# Recognition of a bacterial UPF0033 protein by a minibinder

The surface that the binder covers on its target, a bacterial UPF0033 domain-containing protein, consists of a short loop and neighbouring helices. Cysteine and proline from the loop join leucine, valine and phenylalanine side chains in a nonpolar patch, bordered by a pair of arginines, an aspartate and a lysine. The 88-residue minibinder meets this surface with its third and fourth helices and the loop between them.

Target sequence: MTESSITQELDTSGLLCPLPVLKARRALNTMHSGQRLRVIATDAKAPGDFAAFCEQSGDLLVEASQDGERFRIVVQKR

Starting binder: GPSGDYPGLTEEQYKKLIRIVRKHVKSPEAHRKLEKLLEVMPSPEKWAQFVDVLDAVANDPEESPEDIAMDIKIAIAIMLRHAEEALQ

This is the structural model for those sequences.
Amino acid sequence: MTESSITQELDTSGLLCPLPVLKARRALNTMHSGQRLRVIATDAKAPGDFAAFCEQSGDLLVEASQDGERFRIVVQKR
Amino acid sequence: GPSGDYPGLTEEQYKKLIRIVRKHVKSPEAHRKLEKLLEVMPSPEKWAQFVDVLDAVANDPEESPEDIAMDIKIAIAIMLRHAEEALQ
């Protein structure tokens, strides 16, 4: 799998914890191993929540970056 | 009542929270995490938000019972982590 392939994008702007992670988990459940989900979030807790989620789920946290008040999080389905 | 041990939580919020978790999650570990979350006493605003999130998860007609249970477990773990970080 290449890092350039984003299979699905999920916009969780305006949603507060834990909603971005819960919505991402449901999206990942529709995806195949190795596929990548990009999550857009505005909750400042989102990057830490995704790091903890990925540690527990075994999914790979590929990116957690910030552009202004928006966070871009990329999770690869295990 | 049950809220006497958790002064930042209304009786209505407590009863609803326990009903949702008991109905959907059987894991003793998840129940222990919830008990710990209750002891760290998040603010009433955070409680109201958390109960609303669990209610929405539990009533999602598109999700299987297994996915509902997992979502609730994850939500409890995230909220407990936040509450513990706020104590540091």

All structures and outcomes described here come from computational prediction and assessment of the interface, and none is measured. Each candidate is made from the current lead, initially the starting binder, and its replacements are carried forward only if it becomes the lead. Replacements are always in the binder.

## 1. p.Asp67Pro and p.Asp71Pro

Both replacements fall in helix 4. Asp67 forms a salt bridge and a backbone hydrogen bond with target Arg25, while Asp71 pairs with target Arg25 and Arg26 and rests against Leu22. The predicted effect on binding, judged against the current lead, is a large reduction. The binder cannot be placed reliably on the target. Proline lacks both the charge and the backbone amide hydrogen, so the pair probably disrupts ion pairing and helix alike.

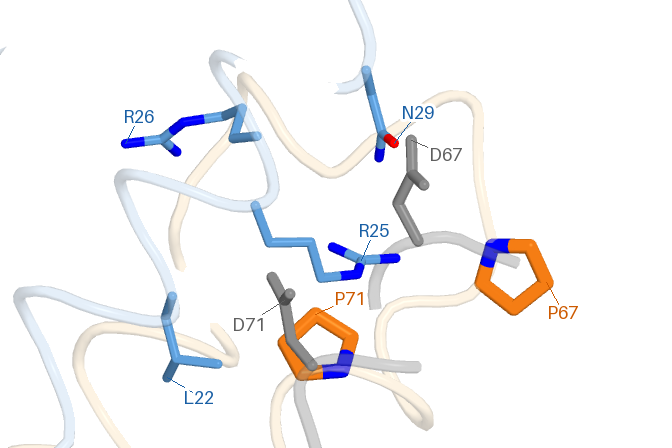
The p.Asp67Pro and p.Asp71Pro sites, with old side chains in gray, new ones in orange, and target Leu22, Arg25, Arg26 and Asn29 in blue. These views use one predicted model apiece and draw its polar contacts as dashes; the text goes by what most predictions agree on, which may be fewer bonds.

## 2. p.Asp71Tyr

Tyrosine replaces Asp71, the partner of both target arginines. The computed binding call is a large loss. Tyr71 lies against target Leu22 and Arg25 and hydrogen-bonds to Asn29 and the Arg26 backbone, but the salt bridges from this position vanish, and binder Asp67 loses its backbone hydrogen bond. Neutral contacts appear to be poor substitutes for a compact carboxylate beside positive charges.

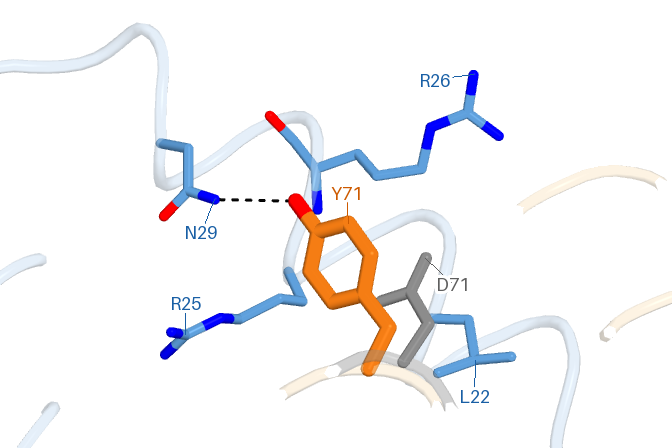
The p.Asp71Tyr site with target Leu22, Arg25, Arg26 and Asn29.

## 3. p.Ala75Tyr and p.Arg81Met

In helix 4, Ala75 touches target Pro18, and Arg81 pairs with target Asp49 and hydrogen-bonds to the Gly48 backbone. In this variant, predicted recognition is poorer than in the current lead. Tyr75 still meets target Pro18, while Met81 rests on target Gly48 and Ala52 without the polar links. Crowding by the ring, loss of the ion pair, or both may be responsible.

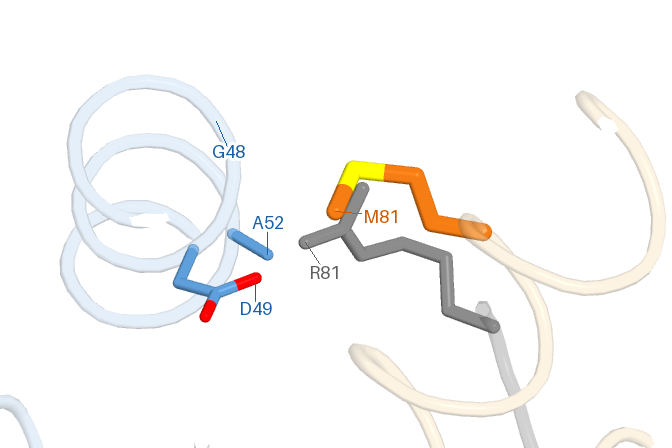
The p.Arg81Met site with target Gly48, Asp49 and Ala52.

## 4. p.Asp67Gln and p.His82Met

Asp67 engages target Arg25. Farther along helix 4, His82 contacts target Cys17 and Lys45 and hydrogen-bonds to Asp49. The bottom line on this pair is much poorer predicted binding. Gln67 only grazes the arginine, Met82 keeps just the cysteine contact, and binder Arg81 loses its salt bridge. Weakening polar links at both ends of the helix is a likely cause, though the two contributions cannot be separated.

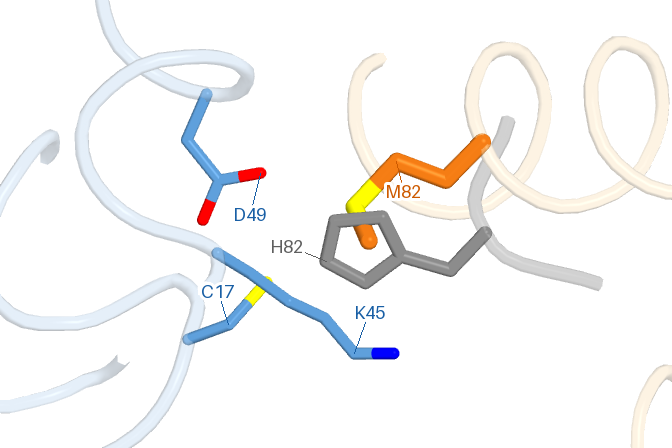
The p.His82Met site with target Cys17, Lys45 and Asp49.

## 5. p.Pro42Asp and p.Ile78Leu

Pro42 lies in a binder loop with no persistent target contact, and Ile78 in helix 4 sits against target Pro18 and Val21. The predicted effect on binding is an improvement, and this candidate becomes the current lead. Leu78 contacts target Val21 and Asp49, binder Met79 reaches target Cys17, and Asp42 remains unengaged. Leucine's shape may seat the helix better, but an indirect contribution from Asp42 is also possible.

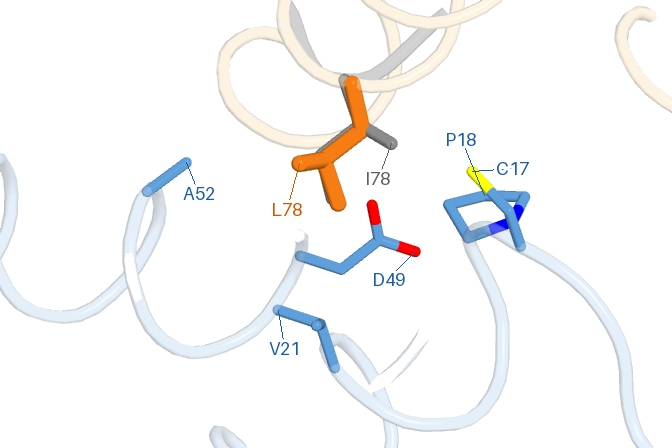
The p.Ile78Leu site with target Cys17, Pro18, Val21, Asp49 and Ala52.

## 6. p.Glu63Leu

Glu63, in the loop before helix 4, forms a salt bridge with target Arg26. The computed binding call for leucine here is a gain, and the replacement is carried forward. Leu63 packs against that arginine, which now pairs with binder Asp71 instead of binder Asp60. Arginine has a hydrocarbon stem as well as a charged tip, and nonpolar contact with it may be worth more than an exposed ion pair.

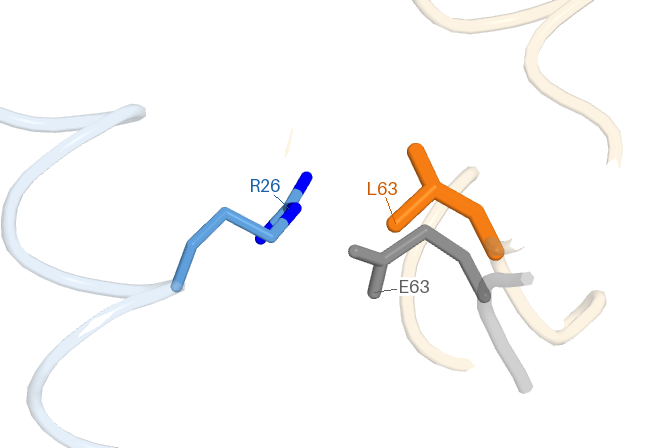
The p.Glu63Leu site with target Arg26.

## 7. p.Asp71Ile and p.Ala75Ser

Asp71 bridges target Arg25 and Arg26 and touches Leu22, while Ala75 meets target Pro18. In this variant, modelled recognition is far poorer than in the current lead. Ile71 lies against target Leu22 and Arg25 without ion pairing, Ser75 keeps the proline contact, and binder Ile74 parts from target Leu22. The missing charge is a plausible cause, as with tyrosine, although serine may add to the cost.

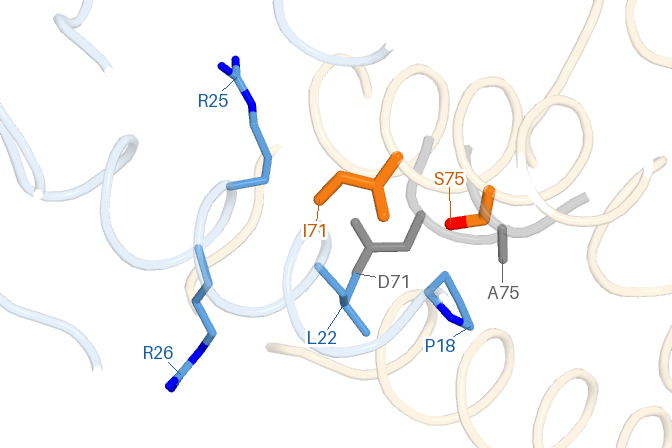
The p.Asp71Ile and p.Ala75Ser sites with target Pro18, Leu22, Arg25 and Arg26.

## 8. p.Asp67Leu and p.Leu78Phe

In the current lead, Asp67 holds target Arg25, and Leu78 contacts target Cys17, Val21 and Asp49. The bottom line is much poorer predicted binding. The binder shifts on the target, with Leu67 finding no lasting partner and Phe78 meeting target Val21, Leu22 and Phe53. Binder Leu63 and Met70 leave the arginines. The lost salt bridge and the bulky ring could each help displace the helix.

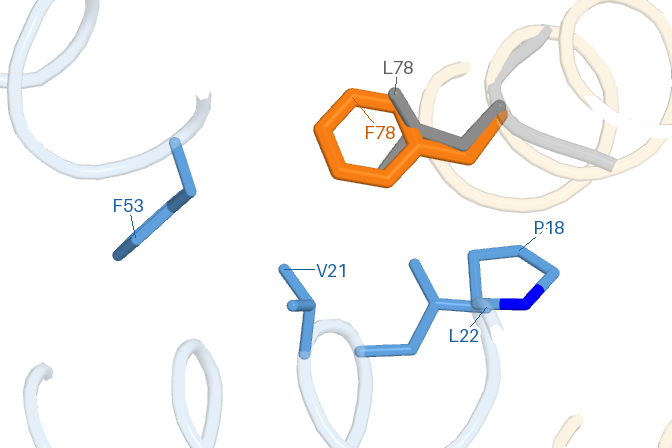
The p.Leu78Phe site, with the old binder superposed on the new pose, beside target Pro18, Val21, Leu22 and Phe53.

## 9. p.Val53Ala

Binder Val53 projects from helix 3 onto target Pro18 and Leu19. The expected effect of shortening it to alanine is a reduction in binding. Ala53 keeps both partners and binder Gln49 gains contacts with target Leu16 and Leu19, but binder Ile74 loses target Leu22. A lone methyl group probably fills this nonpolar space less completely.

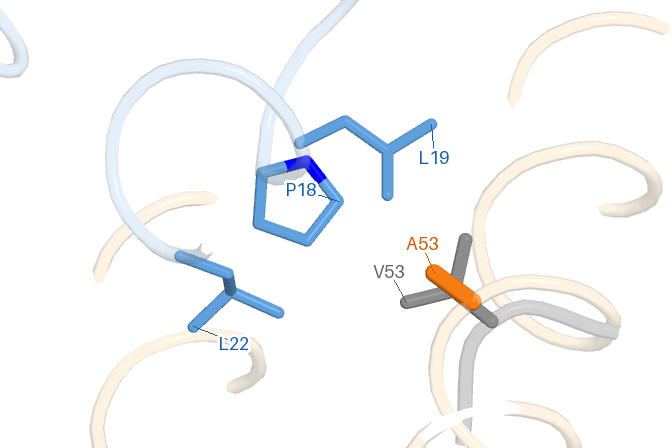
The p.Val53Ala site with target Pro18, Leu19 and Leu22.

## 10. p.Asp67Gly and p.Glu85Thr

These helix 4 acids each form a salt bridge, Asp67 with target Arg25 and Glu85 with target Lys45. The computed binding call is a loss. Gly67 retains the backbone hydrogen bond to the arginine, Thr85 makes no stable contact, and both ion pairs disappear. Their removal may explain the decline, perhaps along with glycine's low helix propensity.

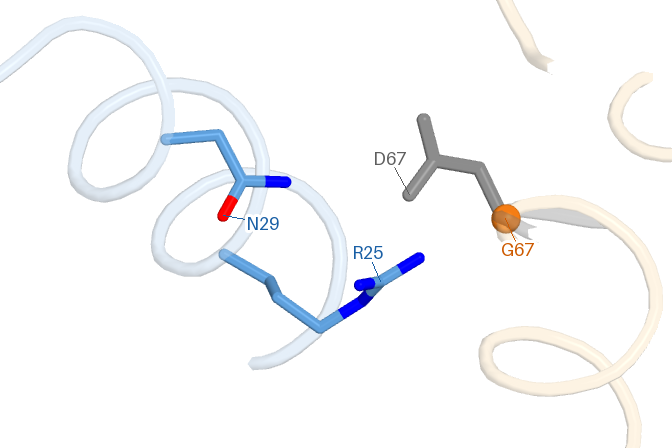
The p.Asp67Gly site with target Arg25 and Asn29.

## 11. p.Glu66Ala

Glu66, early in helix 4, has no regular partner on the target. In the alanine variant, predicted recognition is about equal to that of the current lead, which is retained. Ala66 is likewise unengaged. The contrast with neighbouring Asp67 suggests that the placement of a negative charge matters more than its mere presence.

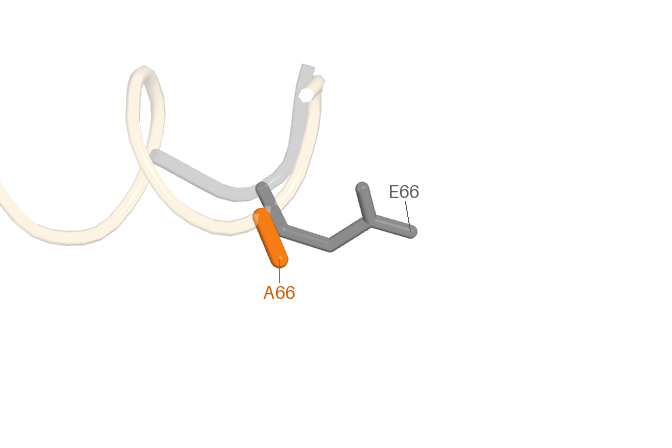
The p.Glu66Ala site, with no target residue near enough to be drawn.

## 12. p.Leu78Ala

Alanine replaces Leu78, which lies among target Cys17, Val21 and Asp49. The bottom line is poorer expected binding. Ala78 only brushes target Cys17 and Pro18, although binder Arg81 gains packing against target Asp49. The short side chain probably leaves a gap that leucine fills.

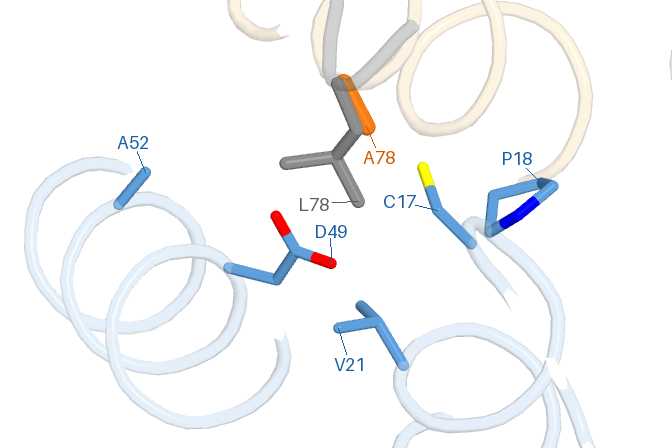
The p.Leu78Ala site with target Cys17, Pro18, Val21, Asp49 and Ala52.

## 13. p.Val53Phe

An aromatic ring replaces binder Val53, the neighbour of target Pro18 and Leu19. The predicted effect on binding, judged against the current lead, is a large reduction. The ring contacts target Leu19 and Leu22 but not Pro18. Binder Ile74 loses target Phe53, and binder Leu78 loses target Asp49. Extra bulk on helix 3 seems to disturb the seating of helix 4.

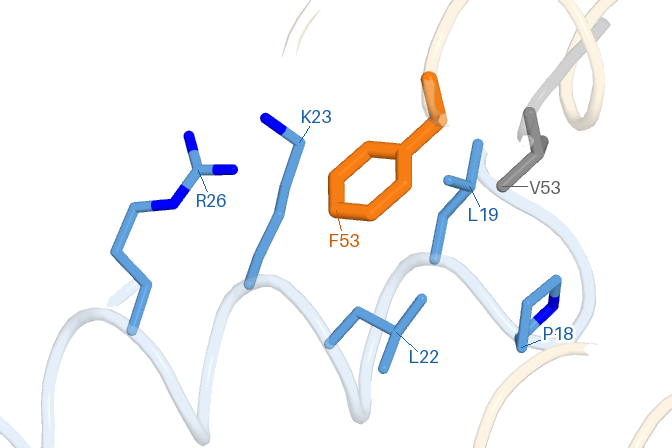
The p.Val53Phe site with target Pro18, Leu19, Leu22, Lys23 and Arg26.

## 14. p.Val53Lys and p.His82Trp

Val53 covers target Pro18 and Leu19, while His82 engages target Cys17, Lys45 and Asp49. The computed binding call is a large loss. Lys53 keeps only the leucine contact. Trp82 preserves the hydrogen bond to target Asp49 but leaves Cys17, and binder Glu85 loses its salt bridge. A charge on the nonpolar patch is probably costly, but tryptophan's bulk may contribute too.

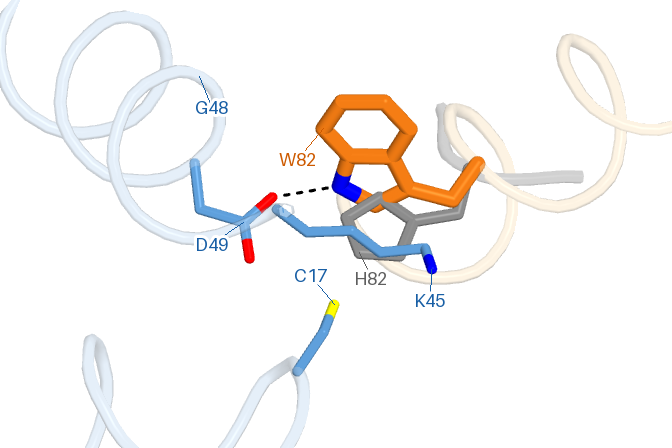
The p.His82Trp site with target Cys17, Lys45, Gly48 and Asp49.

## 15. p.Pro2Asn and p.Gln49Phe

Pro2, near the binder's amino terminus, makes no sustained target contact. Gln49 in helix 3 hydrogen-bonds to the backbone of target Cys17. In this variant, modelled recognition roughly matches the current lead, and neither replacement is kept. Asn2 remains unengaged, while Phe49 lies against target Leu16 and Leu19. The new packing may offset the lost hydrogen bond.

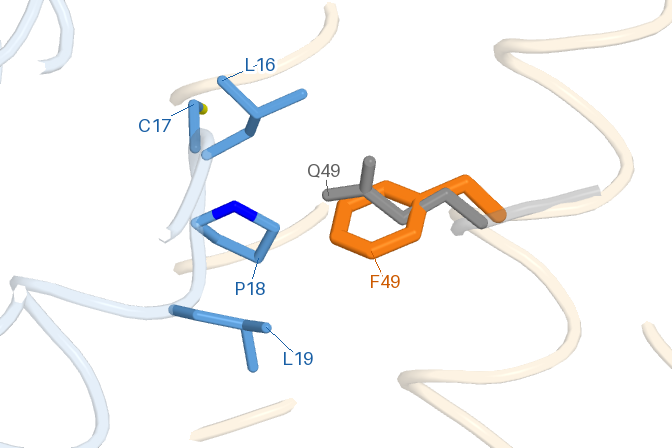
The p.Gln49Phe site with target Leu16, Cys17, Pro18 and Leu19.

## 16. p.Gln49His and p.His82Asn

Binder Gln49 bonds to the target Cys17 backbone, and binder His82 contacts target Cys17, Lys45 and Asp49. The bottom line is improved predicted binding, making this candidate the current lead. His49 hydrogen-bonds to the backbone of target Leu16 and Cys17 while packing against Leu16 and Leu19. Asn82 keeps the contact with target Lys45 and the hydrogen bond to Asp49, although binder Glu85 loses its salt bridge. Histidine at position 49 may combine glutamine's polarity with ring packing, but neither replacement is tested alone.

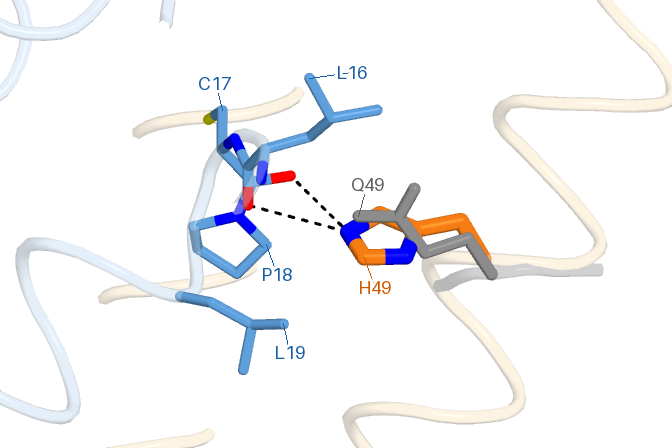
The p.Gln49His site with target Leu16, Cys17, Pro18 and Leu19.

## 17. p.Leu63Trp

Tryptophan replaces the loop residue Leu63, which rests against target Arg26. The predicted effect on binding is essentially neutral, so leucine stays. Trp63 meets the same arginine. This position appears to accommodate a larger nonpolar side chain without benefiting from it.

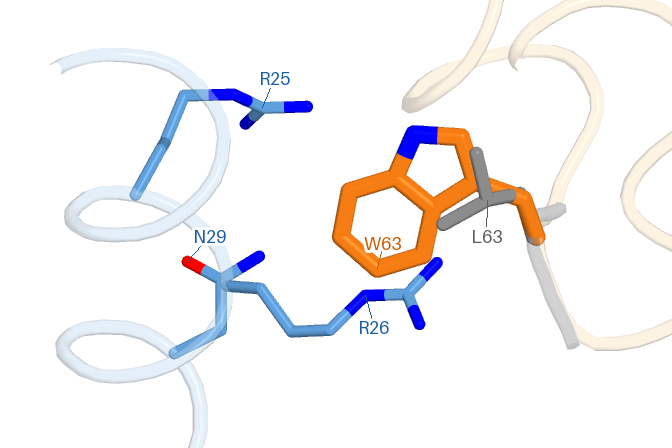
The p.Leu63Trp site with target Arg25, Arg26 and Asn29.

## 18. p.Ala75Ile

Ala75 presents a methyl group from helix 4 to target Pro18. The computed binding call for isoleucine is a loss. Ile75 reaches target Leu22 as well as Pro18, but binder Ile74 loses that leucine and binder His49 loses target Leu16. The branched side chain probably gains its contact by crowding its neighbours away.

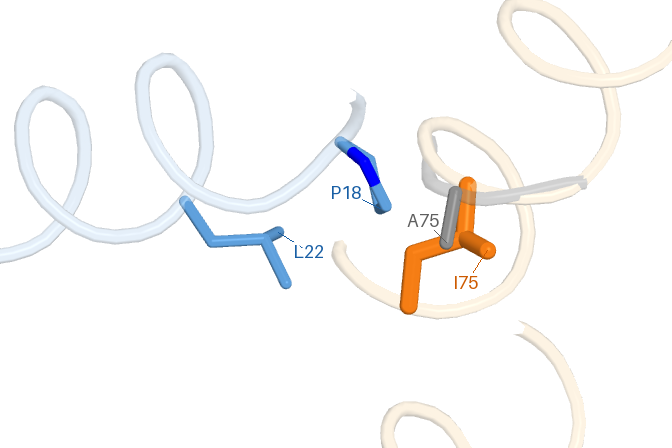
The p.Ala75Ile site with target Pro18 and Leu22.

## What the target asks of a binder

Candidate 16 is the best design overall, carrying p.Pro42Asp, p.Gln49His, p.Glu63Leu, p.Ile78Leu and p.His82Asn. Its predicted binding is far better than that of the starting binder, and its interface is modelled with confidence.

Final binder: GPSGDYPGLTEEQYKKLIRIVRKHVKSPEAHRKLEKLLEVMDSPEKWAHFVDVLDAVANDPELSPEDIAMDIKIAIALMLRNAEEALQ

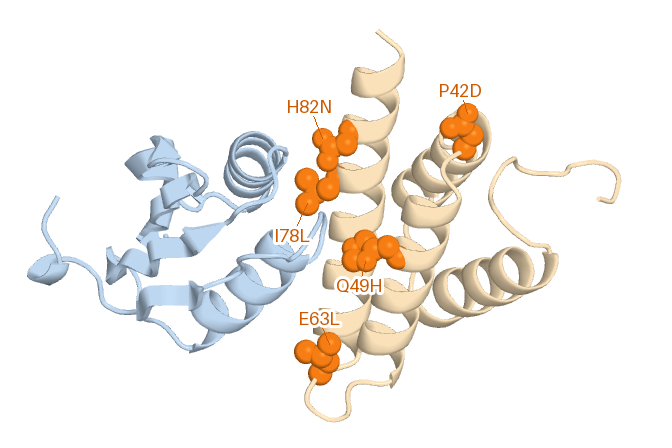
The final complex, with the target in pale blue, the binder in pale orange and side chains that differ from the start as orange spheres.

Over the nonpolar patch, the predictions favour closely sized side chains. Binder Val53 covers target Pro18 and Leu19 and outperforms both alanine and phenylalanine. Ala75 fares better than isoleucine against target Pro18, whereas position 78 benefits from leucine's reach to target Val21. Binder Ile74 and Met79 complete this packing, though neither is varied.

Around the patch, they favour complementary polar groups. Binder Asp67 and Asp71 pair with target Arg25, with the most direct evidence for Asp71. Binder Arg81 and Asn82 offer target Asp49 a salt bridge and a hydrogen bond, and binder His49 both packs against the target loop and bonds to its backbone, although support for these three comes only from paired replacements. Position 63 prefers a nonpolar side chain to glutamate beside target Arg26.

The predictions argue against removing the charge at binder positions 67 and 71, placing prolines there, adding bulk at 53 or 75, and trimming 53 or 78 to alanine. Less directly, they also disfavour lysine at 53 and phenylalanine at 78.